Mutations at the interface between a nanobody and a helical site on ribonuclease VapC

The target is a bacterial ribonuclease VapC, the toxin of a toxin-antitoxin pair. The site considered here poses a mixed chemical problem. Helices present a greasy surface made of Phe14, Phe15, Leu27, Leu55 and Phe58, but charged residues surround it: Glu24, Glu51, Glu61 and Lys54, with Arg18 and Arg47 in nearby loops. A binder must cover the greasy part without stranding polar groups, and must meet the charges with suitable partners. Structures and binding effects alike are computed here, not measured; they are a model's reasonable guesses.

Target sequence: MSEILVDTCVWIDFFAGRPLPRLEEALQEGRVRLSPVVAAELLSGARTGAEQKKLRAFLLELETPEFGIGHWFEVGALRQKLMKRGLQVSTPDAHVAQAALDGGGSLYSFDKIFQKMAAWIPLKIIV

The binder is a nanobody, numbered sequentially along its chain. In the starting model, CDR2 of the binder lies over target Phe15 and Lys54 through Phe53 and Leu54, while the side chains of Ser52 and Asn56 hydrogen-bond to the backbone of Phe15. Asp30 in CDR1 forms a salt bridge with target Lys54. In CDR3, Leu98 and Leu100 cover target Phe14, Ser104 rests on Leu27, and the backbone of Leu106 hydrogen-bonds to Gln28. Each mutation below is compared with the parent, the best design so far.

Starting binder sequence: QVQLQESGGGLVQAGGSLRLSCAASGYSFDDMNVGWYRQAPGKEREFVAAISFLGNTNYADSVKGRFTISRDNAKNTVYLQMNSLKPEDTAVYYCAALRLGRGSRLYWGQGTQVTVSS

Folding the sequences together gives this model.
């Protein structure tokens, strides 16, 4: 089964109690990957210390790929490639896309920017 | 091993109310996403309501404003308060709990029948 990188917006819906069978299945199969950028965004949204503590404990159980400087060079190259196609992509979004590509190309996100990116790179967007 | 037991189902007239309970043994609901699902004869199981491990709630559009999910951690029990019941709410109601973490596991109860007569 292929790895799935899960974007912040999907996690927010999951934590809000929305049923996400594709995410639940991936969690049970150990296929979910967490970006450090996504983790930071999620923690910044915690409203209380108790919420942050629970969220931290959950996120620590997920596999987080290693991202050395080479990854960030690839992120820069990806942004340049997409800008040449007329797509203005933020560094966090390019990082999320590149991290998904490194793990087999599957990304779970509701953000339409990734569907636009998929015209130019081999992303498989799960919605 | 988590075991889930639903109770509180029965026969009720349209407009009436029922409260379903889902009691867990073997693990704390505090660390789980817990939801209610229902299945009418000949139909696929559908989502009704959920409460996340952070305490946030979510509802299917068809039940919003009529159903309320809540958690009592002291009793390790999740409740579904069902008000203003309609014949379309007739189904077997299932409790489901997702234990979170690297070894995440989804558990289902056996179900409880709710019948709403017109």
């Amino acid at each position: 089964m292929s790895e799935i990188l899960v974007d912040t917006c999907v996690w927010i819906d999951f934590f809000a109690g929305r049923p996400l069978p594709r995410l639940e299945e991936a969690l049970q199969e150990g296929r979910v990957r967490l970006s450090p950028v996504v983790a930071a965004e999620l923690l910044s949204g915690a409203r209380t210390g108790a919420e942050q503590k629970k969220l931290r404990a959950f996120l620590l159980e997920l596999e987080t790929p290693e991202f050395g400087i080479g990854h960030w060079f690839e992120v820069g190259a990806l942004r340049q490639k997409l800008m040449k196609r007329g797509l203005q992509v933020s560094t966090p979004d390019a990082h999320v896309a590149q991290a998904a590509l490194d793990g087999g190309g599957s990304l779970y996100s509701f953000d339409k920017i990734f569907q636009k990116m998929a015209a130019w790179i081999p992303l498989k967007i799960i919605v | 091993q988590v075991q889930l037991q639903e109770s509180g189902g029965g026969l009720v007239q349209a407009g009436g109310s029922l409260r379903l309970s889902c009691a867990a043994s073997g693990y704390s609901f505090d660390d789980m996403n817990v939801g209610w699902y229902r299945q009418a004869p000949g139909k696929e199981r559908e989502f009704v309501a959920a409460i996340s491990f952070l305490g946030n709630t979510n509802y299917a559009d068809s039940v919003k404003g009529r159903f309320t999910i809540s958690r009592d951690n002291a009793k390790n029990t999740v409740y579904l308060q069902m008000n203003s019941l309609k014949p379309e709410d007739t189904a077997v109601y299932y409790c489901a709990a997702l234990r979170l973490g690297r070894g995440s596991r989804l558990y289902w109860g056996q179900g409880t029948q709710v019948t709403v007569s017109s």

Trial 1 changes Ser104 to Asn in CDR3. The short version: likely much worse binding. In the parent, the small Ser104 sits against target Leu27. With Asn104 the model settles on no reliable placement of the binder, so no new contacts can be read. A plausible reason is that the larger, polar amide suits a greasy leucine poorly. The parent is kept.

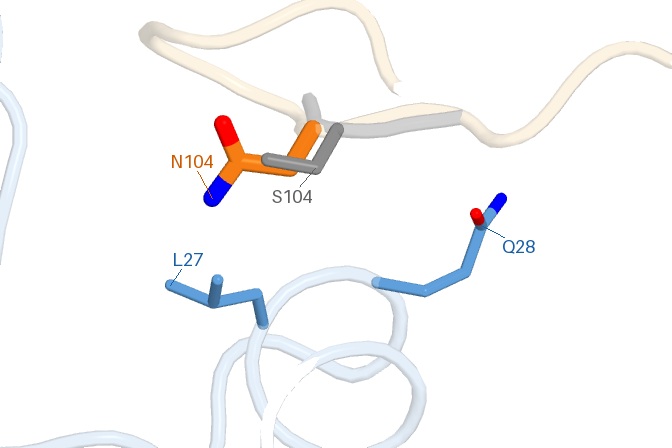
Ser104 to Asn, with the old side chain gray, the new one orange, and target Leu27 and Gln28 blue. Only one of the repeated predictions is pictured each time, with dashes for its possible hydrogen bonds; the text counts only contacts that most of the models share.

Trial 2 changes Arg102 to Tyr, also in CDR3. The Tyr102 mutant should bind the target far less avidly than the parent, according to the model. Arg102 makes only slight contact with target Glu61, and the mutant's pose is too uncertain to show what replaces it. Loss of a positive charge near an acidic residue may contribute. The parent stays in place.

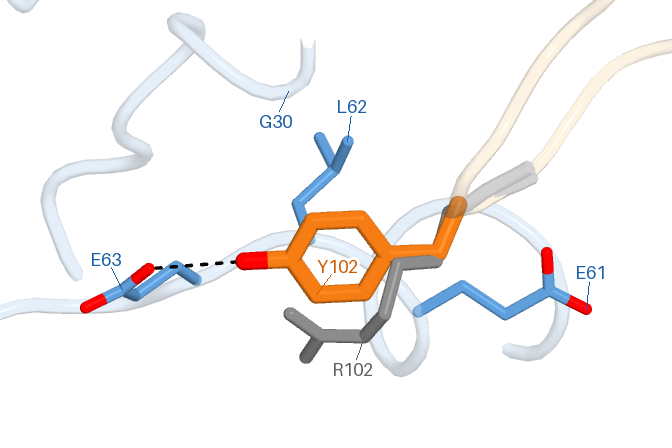
Arg102 to Tyr, shown with target Gly30, Glu61, Leu62 and Glu63.

Trial 3 changes Ser52 to Ala in CDR2. Predicted verdict: a badly impaired binder. The Ser52 side chain touches target Phe15 and hydrogen-bonds to its backbone. Alanine has no hydroxyl, so it cannot make that bond, which probably matters here, although the mutant yields no dependable pose to inspect. Ser52 is retained.

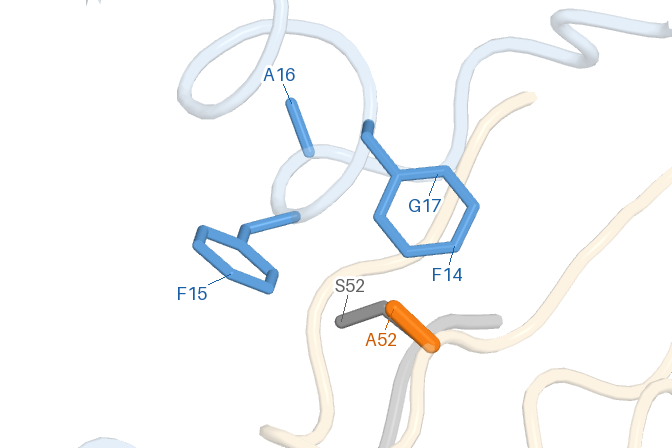
Ser52 to Ala, shown with target Phe14, Phe15, Ala16 and Gly17.

Trial 4 returns to position 104, with Ser104 to Arg. The mutation likely disfavors complex formation. Arg104 still lies against target Leu27, but the backbone hydrogen bond from binder Leu106 to target Gln28 disappears. The long, charged side chain may be hard to accommodate beside leucine without disturbing the neighboring loop. The design carried forward is still the unmodified one.

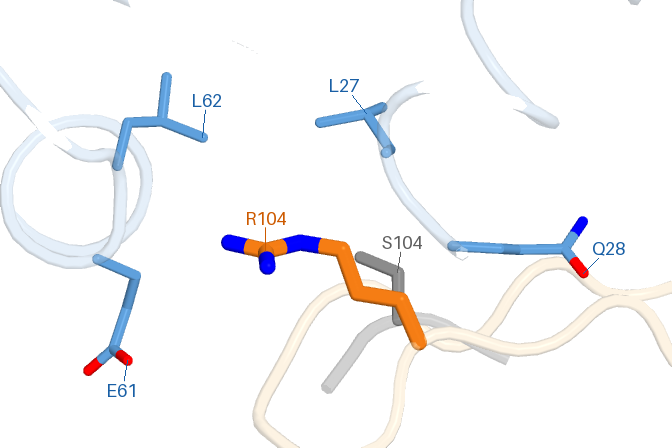
Ser104 to Arg, shown with target Leu27, Gln28, Glu61 and Leu62.

Trial 5 changes Arg102 to Asn. Predicted binding to the target after the mutation: reduced, tentatively. The slight contact of Arg102 with target Glu61 gives way to a hydrogen bond from the backbone of Asn102 to the same residue. That apparent gain does not rescue the design. As with Tyr102, the positive charge facing an acid is gone, which may be the common cost. Arg102 stays.

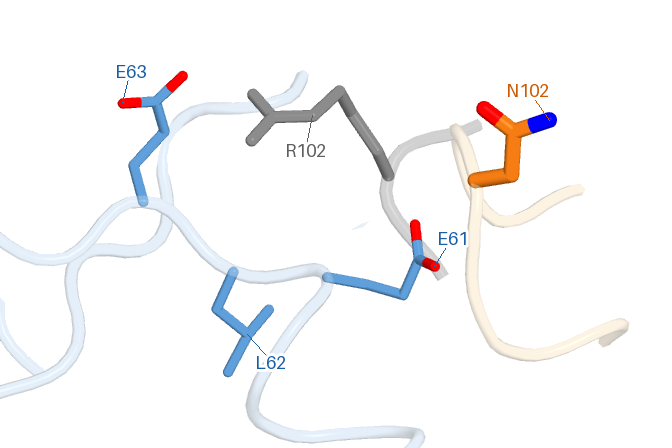
Arg102 to Asn, shown with target Glu61, Leu62 and Glu63.

Trial 6 changes Arg105 to Lys in CDR3. The short version: likely better binding. Both side chains only graze target Gln28, and both are positively charged, so the contacts do not explain the gain. The safest reading is that this position tolerates a conservative swap and that the model prefers lysine. Lys105 enters the parent.

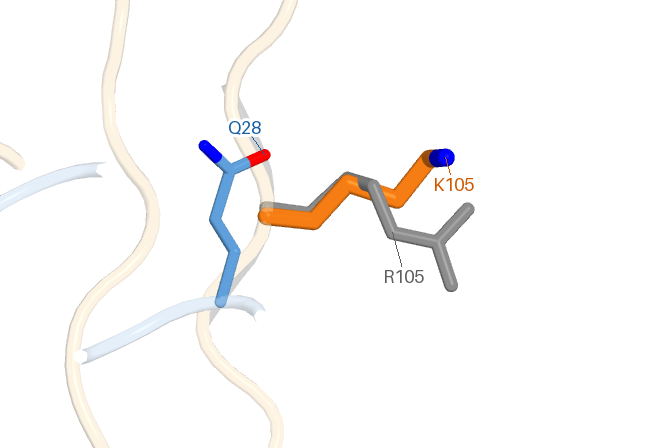
Arg105 to Lys, shown with target Gln28.

Trial 7 changes Leu98 to Tyr at the start of CDR3. The Tyr98 mutant should bind the target far less avidly than the parent, by the model's estimate. Leu98 packs against target Phe14 and Glu24. The mutant has no trustworthy pose, so its new surroundings are unknown; the bulkier tyrosine may simply not fit the space that leucine fills. The parent, with Lys105, is unchanged.

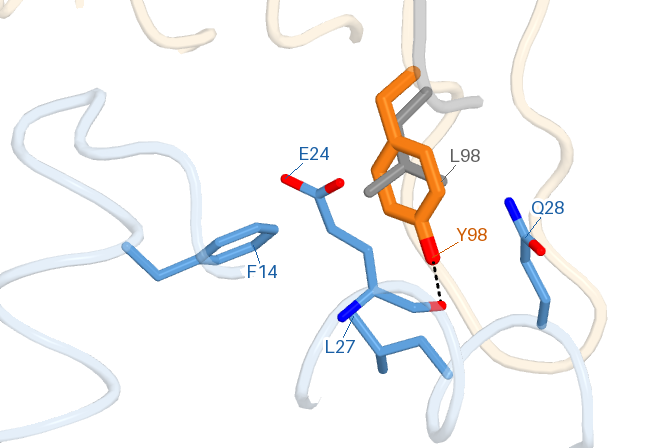
Leu98 to Tyr, shown with target Phe14, Glu24, Leu27 and Gln28.

Trial 8 repeats Ser104 to Asn, now in the parent that carries Lys105. Predicted verdict: again a badly impaired binder. The contact of Ser104 with target Leu27 is once more replaced by an uncertain placement. The change at position 105 therefore does not make asparagine acceptable, and the mismatch between a polar amide and leucine remains a reasonable explanation. Ser104 is kept.

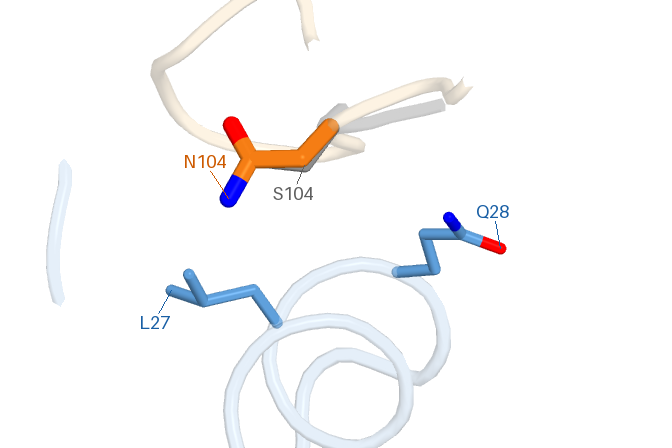
Ser104 to Asn in the Lys105 background, shown with target Leu27 and Gln28.

Trial 9 changes Ser104 to Thr. The mutation likely favors complex formation. Thr104 keeps the contact with target Leu27 and adds one with Gln28. Threonine retains serine's hydroxyl and adds only a methyl group, so it probably offers more greasy surface to Leu27 without the bulk of asparagine or arginine. The parent now carries Thr104 and Lys105.

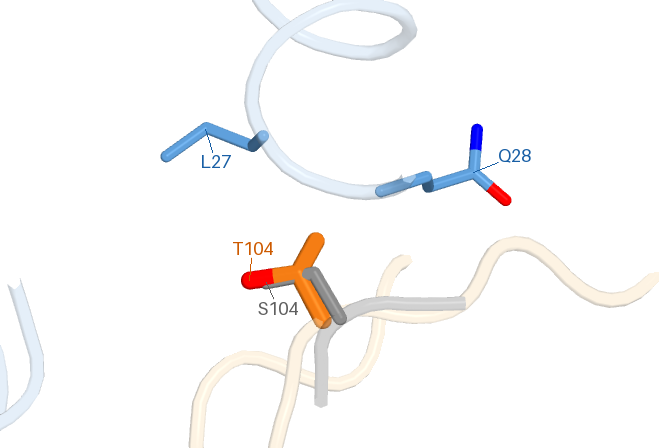
Ser104 to Thr, shown with target Leu27 and Gln28.

Trial 10 changes Leu100 to Lys in CDR3. Predicted binding to the target after the mutation: strongly reduced, tentatively. Leu100 lies against two aromatic target residues, Phe14 and Phe58. Lysine would bring a positive charge to that greasy surface, a likely penalty, and the model finds no convincing pose for the mutant. Leu100 remains.

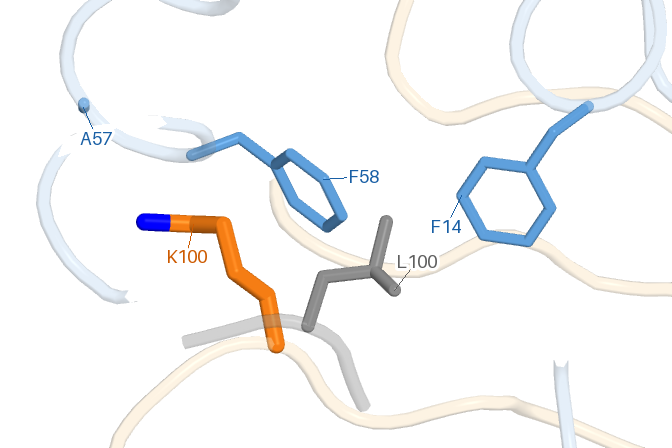
Leu100 to Lys, shown with target Phe14, Ala57 and Phe58.

Trial 11 changes Leu54 to Asn in CDR2. The short version: likely much worse binding. In the current parent, Leu54 packs against target Phe15, Glu51 and Lys54. Asparagine is polar and offers less greasy surface to Phe15, which may be why the interface is no longer predicted with any certainty. The parent is not altered.

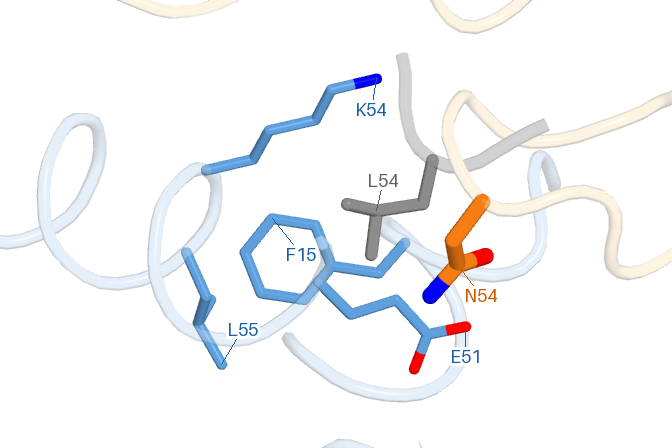
Leu54 to Asn, shown with target Phe15, Glu51, Lys54 and Leu55.

Trial 12 changes Lys105 to Thr. The Thr105 mutant should bind the target less avidly than the parent, the model suggests. Either side chain has only marginal contact with target Gln28, so the contacts offer little explanation. What is clearly lost is a long, positively charged side chain, the feature that arginine and lysine share here. Lys105 is retained.

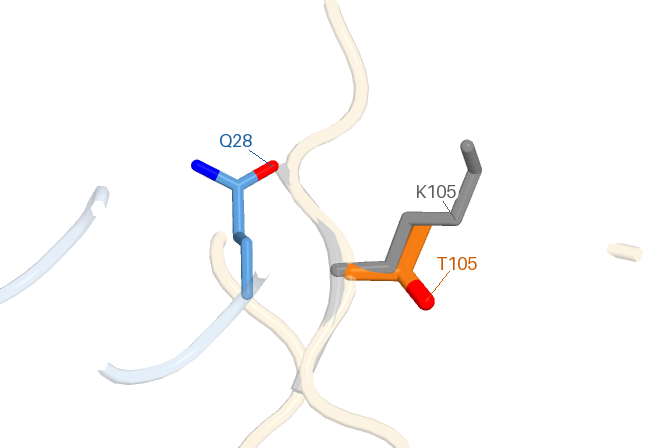
Lys105 to Thr, shown with target Gln28.

Trial 13 changes Leu98 to Lys. Predicted verdict: a badly impaired binder. Leu98 touches both target Phe14 and Glu24, so a lysine might look attractive as a partner for the acid. The model nevertheless gives no firm pose for it. Placing a charge where leucine meets Phe14 is a likely cost. The parent keeps Leu98.

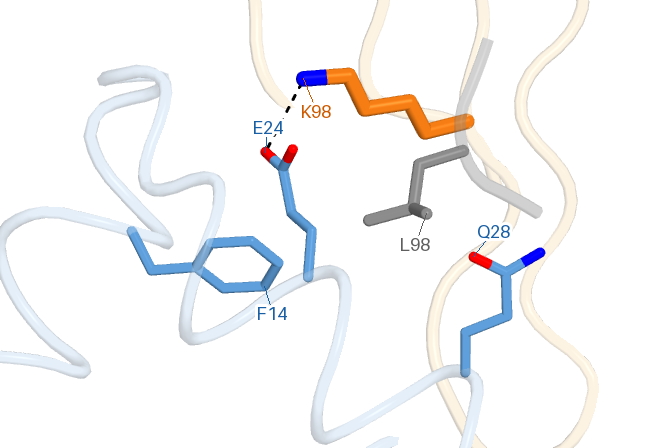
Leu98 to Lys, shown with target Phe14, Glu24 and Gln28.

Trial 14 changes Leu98 to Met, a much milder substitution. The mutation likely disfavors complex formation, and strongly. Yet Met98 still packs against target Phe14 and Glu24, exactly the residues that Leu98 touches. The listed contacts therefore do not explain the loss; the different shape of the side chain may matter, but that is only a guess. Leu98 stays again.

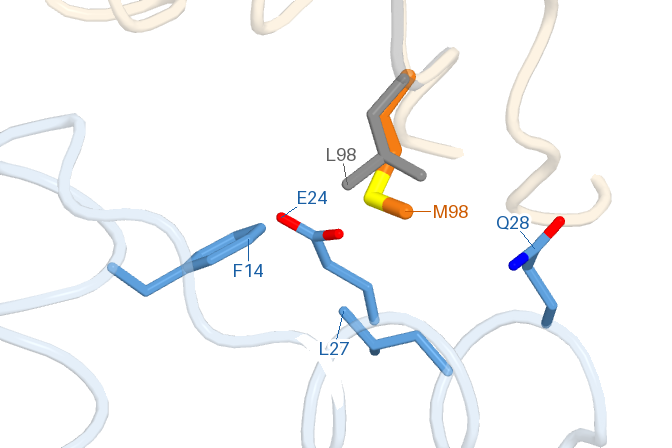
Leu98 to Met, shown with target Phe14, Glu24, Leu27 and Gln28.

Trial 15 changes Phe29 to Val in CDR1. Predicted binding to the target after the mutation: improved, tentatively. Neither side chain has a lasting contact with the target, so the interface gives no direct reason. Any effect is presumably indirect, perhaps through the loop itself. Val29 joins Thr104 and Lys105 in the parent.

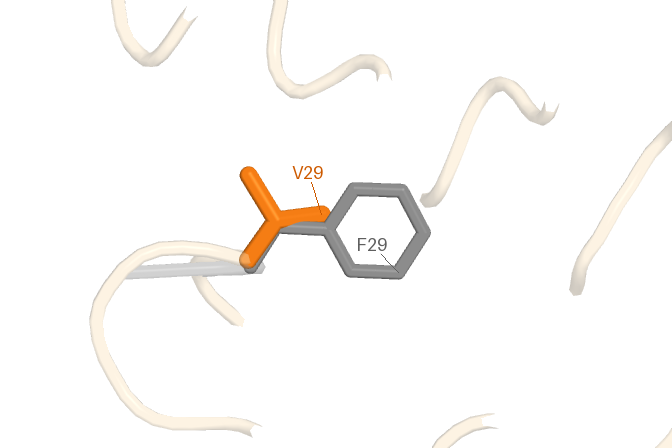
Phe29 to Val; no target residue is close enough to be drawn.

Trial 16 changes Gly103 to His in CDR3. The short version: likely no real change in binding. This is surprising, because the parent's backbone hydrogen bonds from Gly103 and Arg102 to target Glu61 both vanish, and His103 gains no steady contact. The contacts do not account for the near-equal result. With no predicted advantage, the mutation is not carried forward.

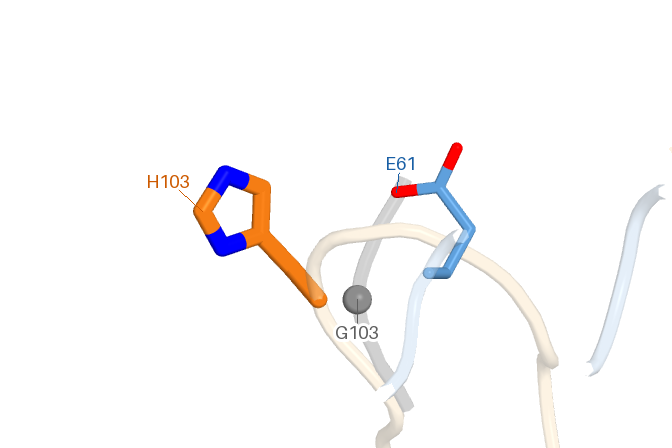
Gly103 to His, shown with target Glu61.

The best design is thus the parent with Val29, Thr104 and Lys105, which is predicted to bind far better than the starting nanobody.

Final binder sequence: QVQLQESGGGLVQAGGSLRLSCAASGYSVDDMNVGWYRQAPGKEREFVAAISFLGNTNYADSVKGRFTISRDNAKNTVYLQMNSLKPEDTAVYYCAALRLGRGTKLYWGQGTQVTVSS

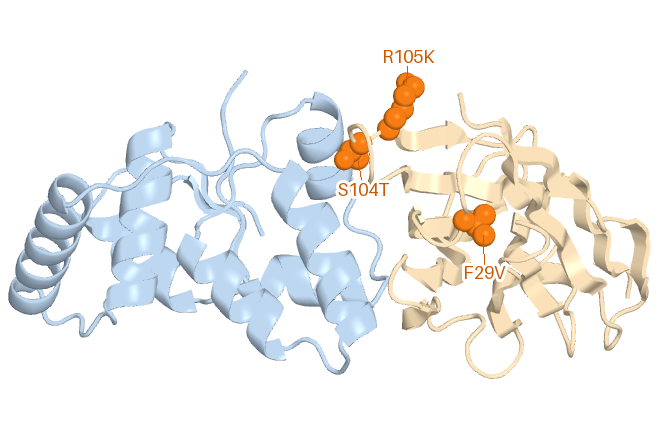
The whole final complex, with the target pale blue, the binder pale orange, and side chains that differ from the start as orange spheres.

The predictions favor a binder that treats this site as a greasy core with a polar rim. Over the core, positions 54 and 100 call for leucine-like side chains against target Phe15, Phe14 and Phe58; the one polar or charged replacement tried at each is expected to cost much. Position 98 is stricter: tyrosine, lysine and even methionine all look far worse than leucine, so greasiness alone is not enough. At position 104, beside target Leu27, a small side chain with a methyl group seems best, while asparagine and arginine are to be avoided.

Around the rim, Ser52 appears worth keeping for its hydrogen bond to the backbone of Phe15. Arg102 is also best left alone, since neither tyrosine nor asparagine replaces it well near Glu61. A positive charge is favored at position 105, with lysine ahead of arginine, for reasons the contacts leave open. Position 103 looks tolerant, although only histidine was tried. Val29 shows that a residue away from the target can still matter in the model. Asp30, paired with target Lys54, was never varied, so its importance is plausible but untested.